# Editing a minibinder against a Bacillales N-acetyltransferase domain-containing protein

Target sequence: MEIFIRNANKSDYNSLLPLFRQVHELHVYERPDLYKENSTPVSQEFFENQLADDRQHIFVATRGIEIVGIVVLKEEEIAENSFVNARNILFINSLCVAETQRKKGIGKRLLQYVFEFGRSLKVDSIELGVSEKNSSAIEFYESIGMATKSRKMEILLN

Starting binder, 68 residues: KFTLLEAKYDEYDNSLYLLFKDEDTGELYIFRIYYDKDEEVFFVIMRTSSGEVKAFDISEEEFLKLLQ

The two are predicted to dock like this:
């Protein structure tokens, strides 16, 4: 079945609920100290606000009428000042492929699309955060040409 | 009425890059095409000078028909 990528729209909300839950469950698994369990982590109002935001972009991958993947992007600007150059960044907030559709190249297609979308916006870089615990995602991003930018270090004081 | 301005193979990611001009509007169309051997499809990403971006799979059979 052939893949098509399009903008998400308001009518996609119910079809996206399993994917939103899938992503959130992974976050809860990786960092239960940060994320609370929630079967509906993205409300309809929140989703519709994302769609209305000129700086946010939600794309879905479809196979026929079935949504099999999603990517959520946000444009960010770093303003020039006395010690940094101005930068435009396309940040990947979320990238998810339906669990039943994995290993069919859908994630790669979504990222290749995001790279070309970033070129159309003339951004300086495309960035994401990934948990150190998610070694398979790290390997995937590296295989498609992304590199580690920096590391965030923490110490818990509880 | 499309004029092909550039065609190149990008060895870095094994993609075909095509640049077309629509002679009626002057708009540029950029195609980046990947082949997925496992799925036996071409994955096509089209973007335009006006900022439109579309992406889709096309079967080998359908792709060959377009070349005729």
């Amino acid at each position: 079945m052939e893949i098509f990528i399009r903008n998400a729209n308001k009518s996609d909300y119910n079809s996206l609920l399993p994917l939103f839950r899938q992503v959130h469950e992974l976050h809860v698994y990786e960092r239960p100290d940060l994320y609370k369990e929630n079967s509906t982590p993205v409300s309809q109002e929140f989703f519709e606000n994302q769609l209305a935001d000129d700086r946010q972009h939600i794309f879905v991958a479809t196979r026929g009428i079935e949504i099999v993947g999603i990517v959520v992007l946000k444009e960010e600007e770093i303003a020039e000042n006395s010690f940094v150059n101005a930068r435009n960044i396309l940040f990947i907030n979320s990238l998810c492929v339906a669990e039943t559709q994995r290993k069919k190249g859908i994630g790669k297609r979504l990222l290749q699309y995001v790279f070309e979308f970033g070129r159309s916006l003339k951004v300086d870089s495309i960035e994401l955060g990934v948990s150190e615990k998610n070694s398979s995602a790290i390997e995937f991003y590296e295989s498609i040409g992304m590199a580690t930018k920096s590391r965030k270090m923490e110490i818990l004081l509880n | 009425k499309f004029t092909l301005l550039e065609a190149k193979y990008d060895e870095y990611d094994n993609s075909l890059y095509l640049l077309f001009k629509d002679e009626d509007t002057g708009e540029l169309y950029i195609f980046r095409i990947y082949y997925d051997k496992d799925e036996e499809v071409f994955f096509v990403i089209m973007r335009t000078s006006s900022g439109e971006v579309k992406a889709f799979d096309i079967s080998e059979e359908e792709f060959l028909k377009l070349l005729q």

The site combined the target's N-terminal stretch, Glu2 to Ile5, with a helical face bearing Arg109, Gln112, Tyr113, Glu116, Phe117 and Arg119. The binder met it with a β-sheet. All structures and binding outcomes here were computed, not measured.

## Trial 1

Binder Arg32 to Glu and Phe43 to Arg came first. Arg32 had formed a salt bridge with target Glu116, and Phe43 had rested against target Ile5 and Arg109. Binding was predicted to be far looser than for the starting design. No reliable pose emerged, plausibly because both new side chains faced like charges.

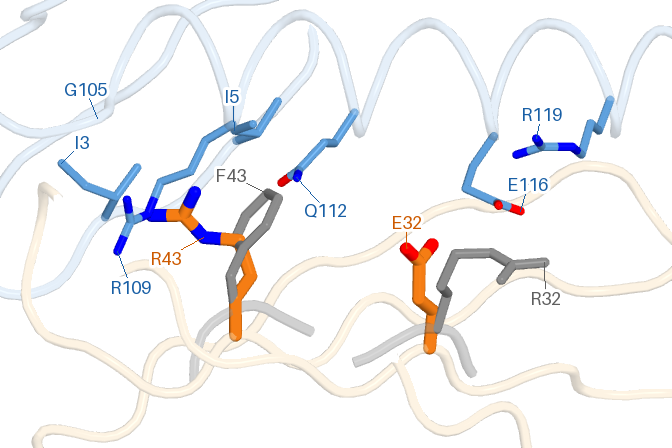
Arg32 to Glu and Phe43 to Arg, overlaid on the earlier pose, with old side chains gray, new ones orange and target residues, including Arg109 and Glu116, blue. Dashes in these pictures mark polar contacts in a single prediction; the text goes by what most predictions agree on, which may be fewer bonds.

## Trial 2

The edits were Glu39 to Asp, Val41 to Thr and Ser59 to Lys. Glu39 and Val41 had grazed target Arg109, while Ser59's backbone had hydrogen-bonded to target Glu2. Predicted affinity stayed about level, and the starting design remained the running best. Asp39 gained a salt bridge to Arg109, perhaps offset by losing the Glu2 bond and binder Asp36's packing on Arg109.

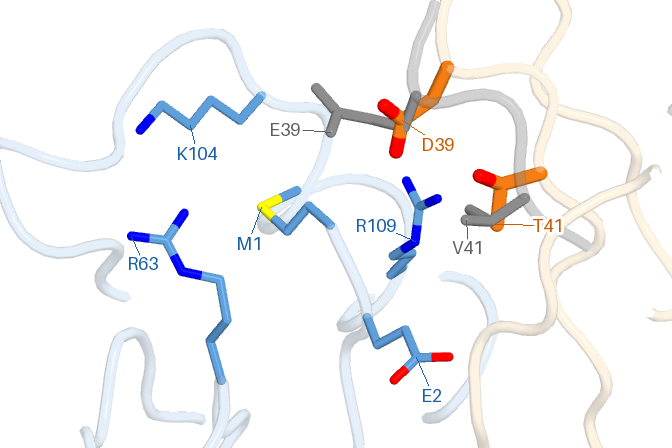
Glu39 to Asp and Val41 to Thr near target Glu2, Lys104 and Arg109.

## Trial 3

This trial combined Tyr34 to Leu, Phe43 to Gly and Ile58 to Arg. Tyr34 had lain against target Gln112, Phe43 against Ile5 and Arg109, and Ile58 had brushed Glu2. The modelled variant seemed a much weaker binder. It docked differently, with Leu34 on target Tyr113 and Glu116 and Arg58 salt-bridged to Glu2. Removing the Phe43 ring may have undermined the original fit.

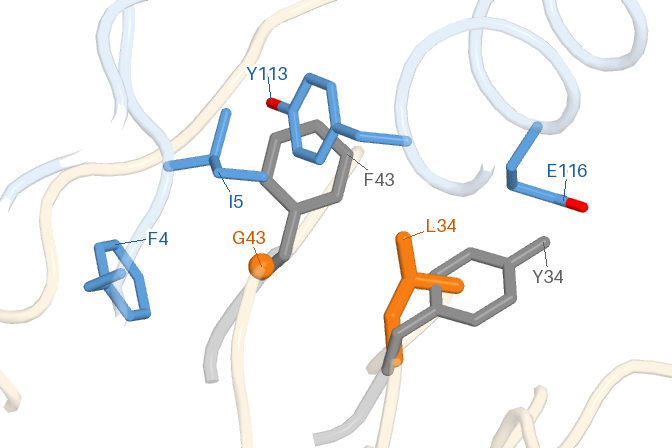
Phe43 to Gly and Tyr34 to Leu near target Ile5 and Tyr113, with the old binder overlaid on the new pose.

## Trial 4

Next came Asp36 to Glu, Phe43 to Glu and Lys54 to Tyr. Asp36 had salt-bridged target Arg109, Phe43 had covered Ile5 and Arg109, and Lys54 had skimmed Tyr113. Predicted binding was far looser, with no dependable pose. Burying a carboxylate beside hydrophobic Ile5 was a possible cost, even with Arg109 nearby.

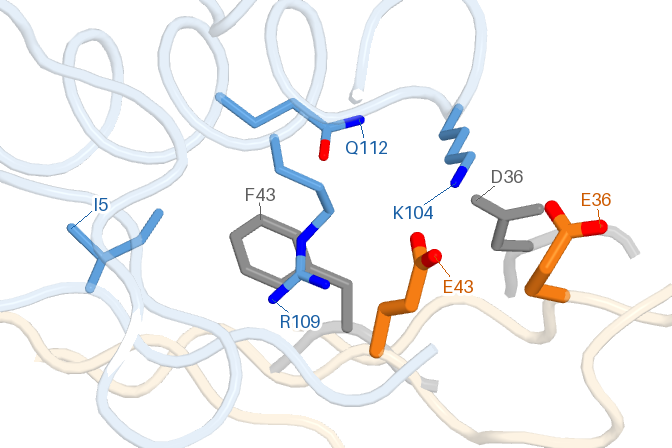
Phe43 to Glu and Asp36 to Glu near target Ile5 and Arg109.

## Trial 5

The edits were Tyr34 to Phe and Ala55 to Gly. Tyr34 had contacted target Gln112, while Ala55 had touched Ile5 and Tyr113 and made a backbone hydrogen bond with Ile5. Together they raised predicted affinity, giving a new running best. Phe34 still met Gln112, and Gly55 kept only the backbone bond. Losing the methyl may have eased strand pairing, though losing the hydroxyl could also have mattered.

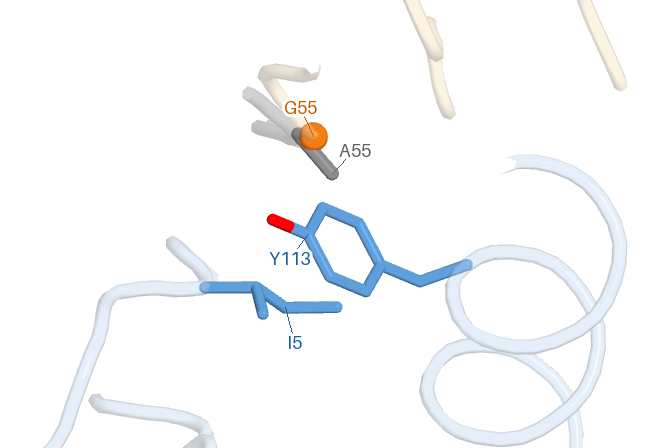
Ala55 to Gly beside target Ile5 and Tyr113.

## Trial 6

Gly55 to Tyr and Ser59 to Tyr changed residues whose backbones had bonded to target Ile5 and Glu2, respectively. The modelled variant appeared weaker than the running best. Both tyrosines found several target contacts, but the backbone bond to Ile5 vanished, as did binder Phe43's packing there. The bulk at position 55 probably pried the strands apart.

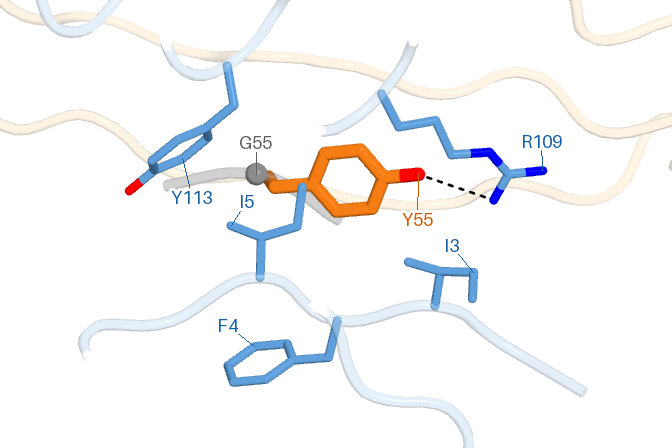
Gly55 to Tyr among target Ile3, Phe4, Ile5, Arg109 and Tyr113.

## Trial 7

This trial made Arg32 to Tyr, Asp57 to Asn and Ile58 to Arg. Arg32 had paired with target Glu116, and Ile58 had grazed Glu2. Asp57 had hydrogen-bonded to target Ile3 and salt-bridged Arg109. Binding was predicted to be much looser. No pose could be trusted, and neutralizing both salt bridges was a likely cause.

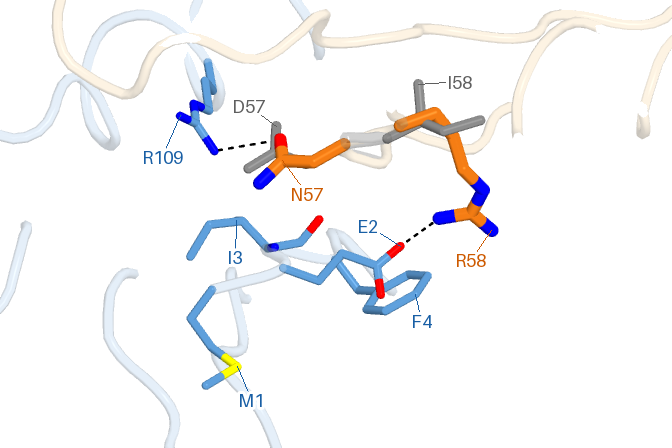
Asp57 to Asn and Ile58 to Arg near target Glu2, Ile3 and Arg109.

## Trial 8

Arg32 to Lys altered a partner of target Glu116, and Ile45 to Tyr replaced a residue nestled against target Gln112, Tyr113 and Glu116. Predicted affinity fell sharply, and the pose was uncertain. Lysine preserved the charge, so suspicion fell more on a ring crowding the helix.

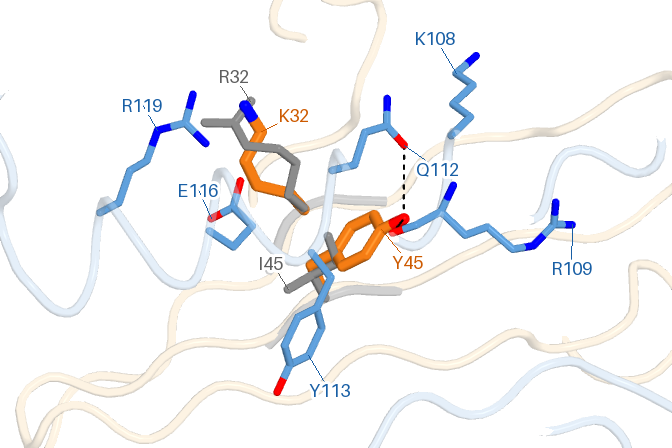
Ile45 to Tyr and Arg32 to Lys facing target Gln112, Tyr113 and Glu116.

## Trial 9

The edits were Ile45 to Val and Ile58 to Arg. Ile45 had touched target Gln112, Tyr113 and Glu116, while Ile58 had just reached Glu2. The modelled variant seemed no different as a binder and was not kept. Val45 gave up Gln112, which binder Phe43 picked up. Arg58 stayed marginal, suggesting that it had not driven the losses in trials 3 and 7.

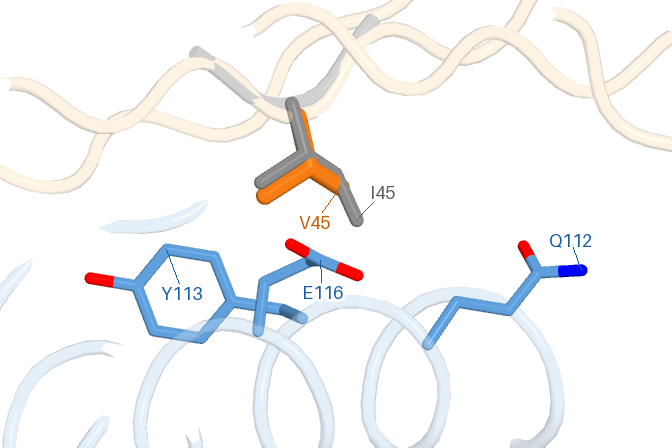
Ile45 to Val beside target Gln112, Tyr113 and Glu116.

## Trial 10

Phe34 to Tyr, Glu39 to Asp and Gly55 to Ala came together. Phe34 had met target Gln112, Glu39 had brushed Arg63, Lys104 and Arg109, and Gly55 had bonded to Ile5. Predicted binding was looser than for the running best. Asp39 again bridged to Arg109 and Ala55 regained its packing, but binder Val53 lost its backbone hydrogen bond to target Tyr113. Undoing trial 5 was the likeliest cause.

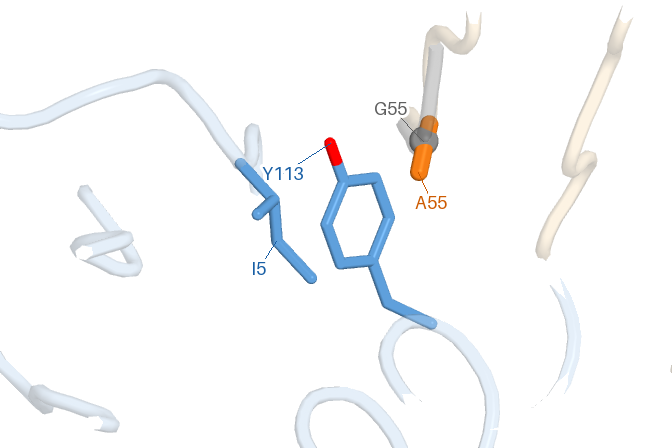
Gly55 to Ala beside target Ile5 and Tyr113.

## Trial 11

The edits were Ile45 to His, against target Gln112, Tyr113 and Glu116, and Ile58 to Tyr, on the fringe near target Glu2. They greatly lowered predicted affinity and left no credible pose. As in trial 8, a ring at position 45 may have fitted poorly where compact aliphatic residues had sat.

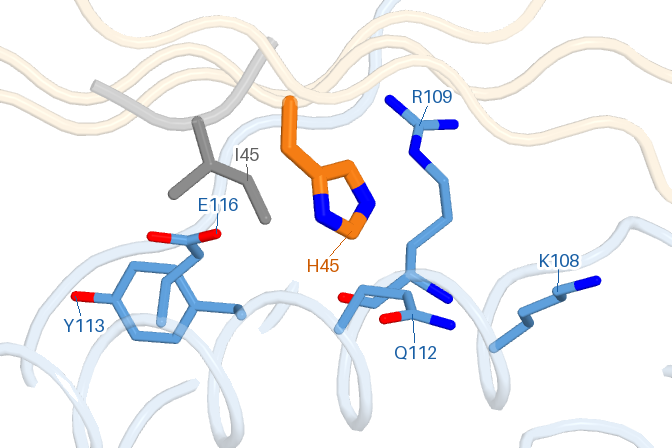
Ile45 to His facing target Gln112, Tyr113 and Glu116.

## Trial 12

Phe43 to Lys and Phe56 to Gly replaced rings that had lain on target Ile5 and Arg109, and on target Phe4, respectively. The modelled variant seemed far weaker, and its placement was unreliable. Stripping hydrophobic cover from both Phe4 and Ile5 offered a plausible explanation.

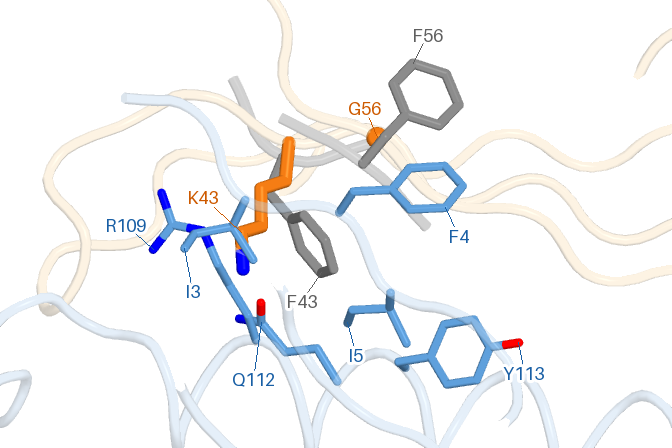
Phe43 to Lys and Phe56 to Gly, overlaid on the earlier pose, near target Phe4, Ile5 and Arg109.

## Trial 13

Next were Val41 to Thr and Phe43 to Met. Val41 had skimmed target Arg109, and Phe43 had spanned Ile5 and Arg109. Binding was predicted to be looser. Thr41 hydrogen-bonded to Arg109, while Met43 touched Arg109 and Gln112 but missed Ile5. Methionine apparently replaced the ring only in part.

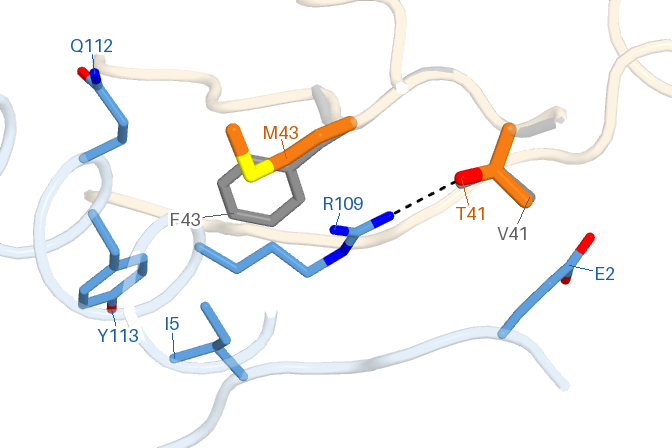
Phe43 to Met and Val41 to Thr near target Ile5, Arg109 and Gln112.

## Trial 14

The edits were Phe43 to Leu and Arg47 to Leu. Phe43 had covered target Ile5 and Arg109, while Arg47 had salt-bridged Glu116 and leaned on Arg119 and Ser120. Predicted affinity dropped steeply, with no convincing pose. Losing the ring, the salt bridge or both could have been responsible.

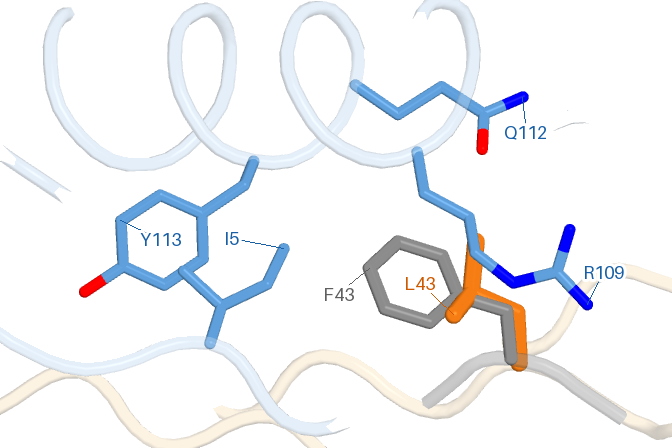
Phe43 to Leu, overlaid on the earlier pose, near target Ile5 and Arg109.

## Trial 15

Glu40 to Lys changed a residue without lasting target contacts, and Ile45 to Val shortened one touching target Gln112, Tyr113 and Glu116. The modelled variant appeared stronger and became the running best. Binder Phe43 gained packing on Gln112 and Arg47 on Glu116, but both had done so in trial 9 without a net benefit. Lys40 found no steady partner, so the contacts left the gain unexplained.

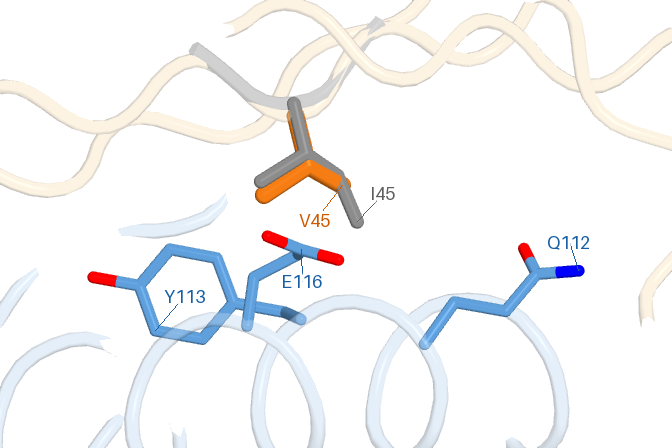
Ile45 to Val against target Gln112, Tyr113 and Glu116.

## Trial 16

The edits were Tyr12 to Lys, Asp13 to Glu and Ser15 to Ala. Tyr12 had grazed target Gly145, and the others had made no persistent contact. Predicted binding was tighter, and all three were kept. Glu13 formed a salt bridge with target Arg119, on which binder Arg32 now packed, while Lys12 and Ala15 had no steady partners. Glutamate's extra reach probably helped, although it was not tested alone.

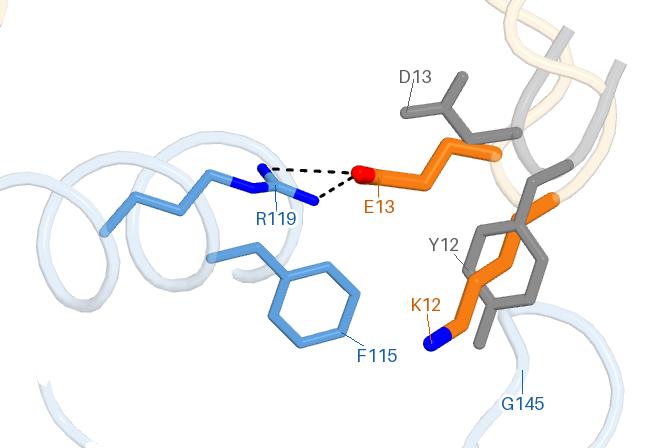
Asp13 to Glu and Tyr12 to Lys near target Phe115, Arg119 and Gly145.

## What the predictions favored

The overall best design carried the edits of trials 5, 15 and 16. It had a confidently modelled interface and was predicted to bind far better than the start.

Final sequence: KFTLLEAKYDEKENALYLLFKDEDTGELYIFRIFYDKDEKVFFVVMRTSSGEVKGFDISEEEFLKLLQ

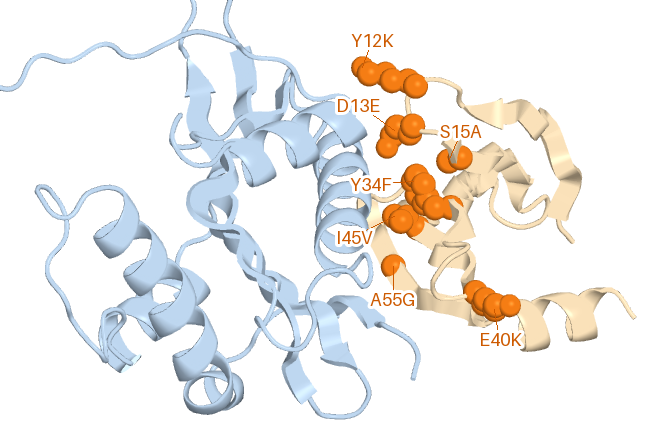
The final complex, with the target pale blue, the binder pale orange and side chains that differ from the start as orange spheres.

The predictions favored close backbone pairing of binder Gly55 and Asp57 with target Ile5 and Ile3, with Phe56 on target Phe4. Against the target helix, they favored aromatic binder residues at 43 and 34 and compact aliphatic ones at 45 and 53. Complementary charges bordered this core: binder Asp36 and Asp57 for target Arg109, Arg32 and Arg47 for Glu116, and Glu13 for Arg119.

Since edits always came in groups, these preferences remained inferences. The predictions argued against replacing binder Phe43, placing rings at 45 or bulk at 55, and removing the charges that met target Arg109 and Glu116.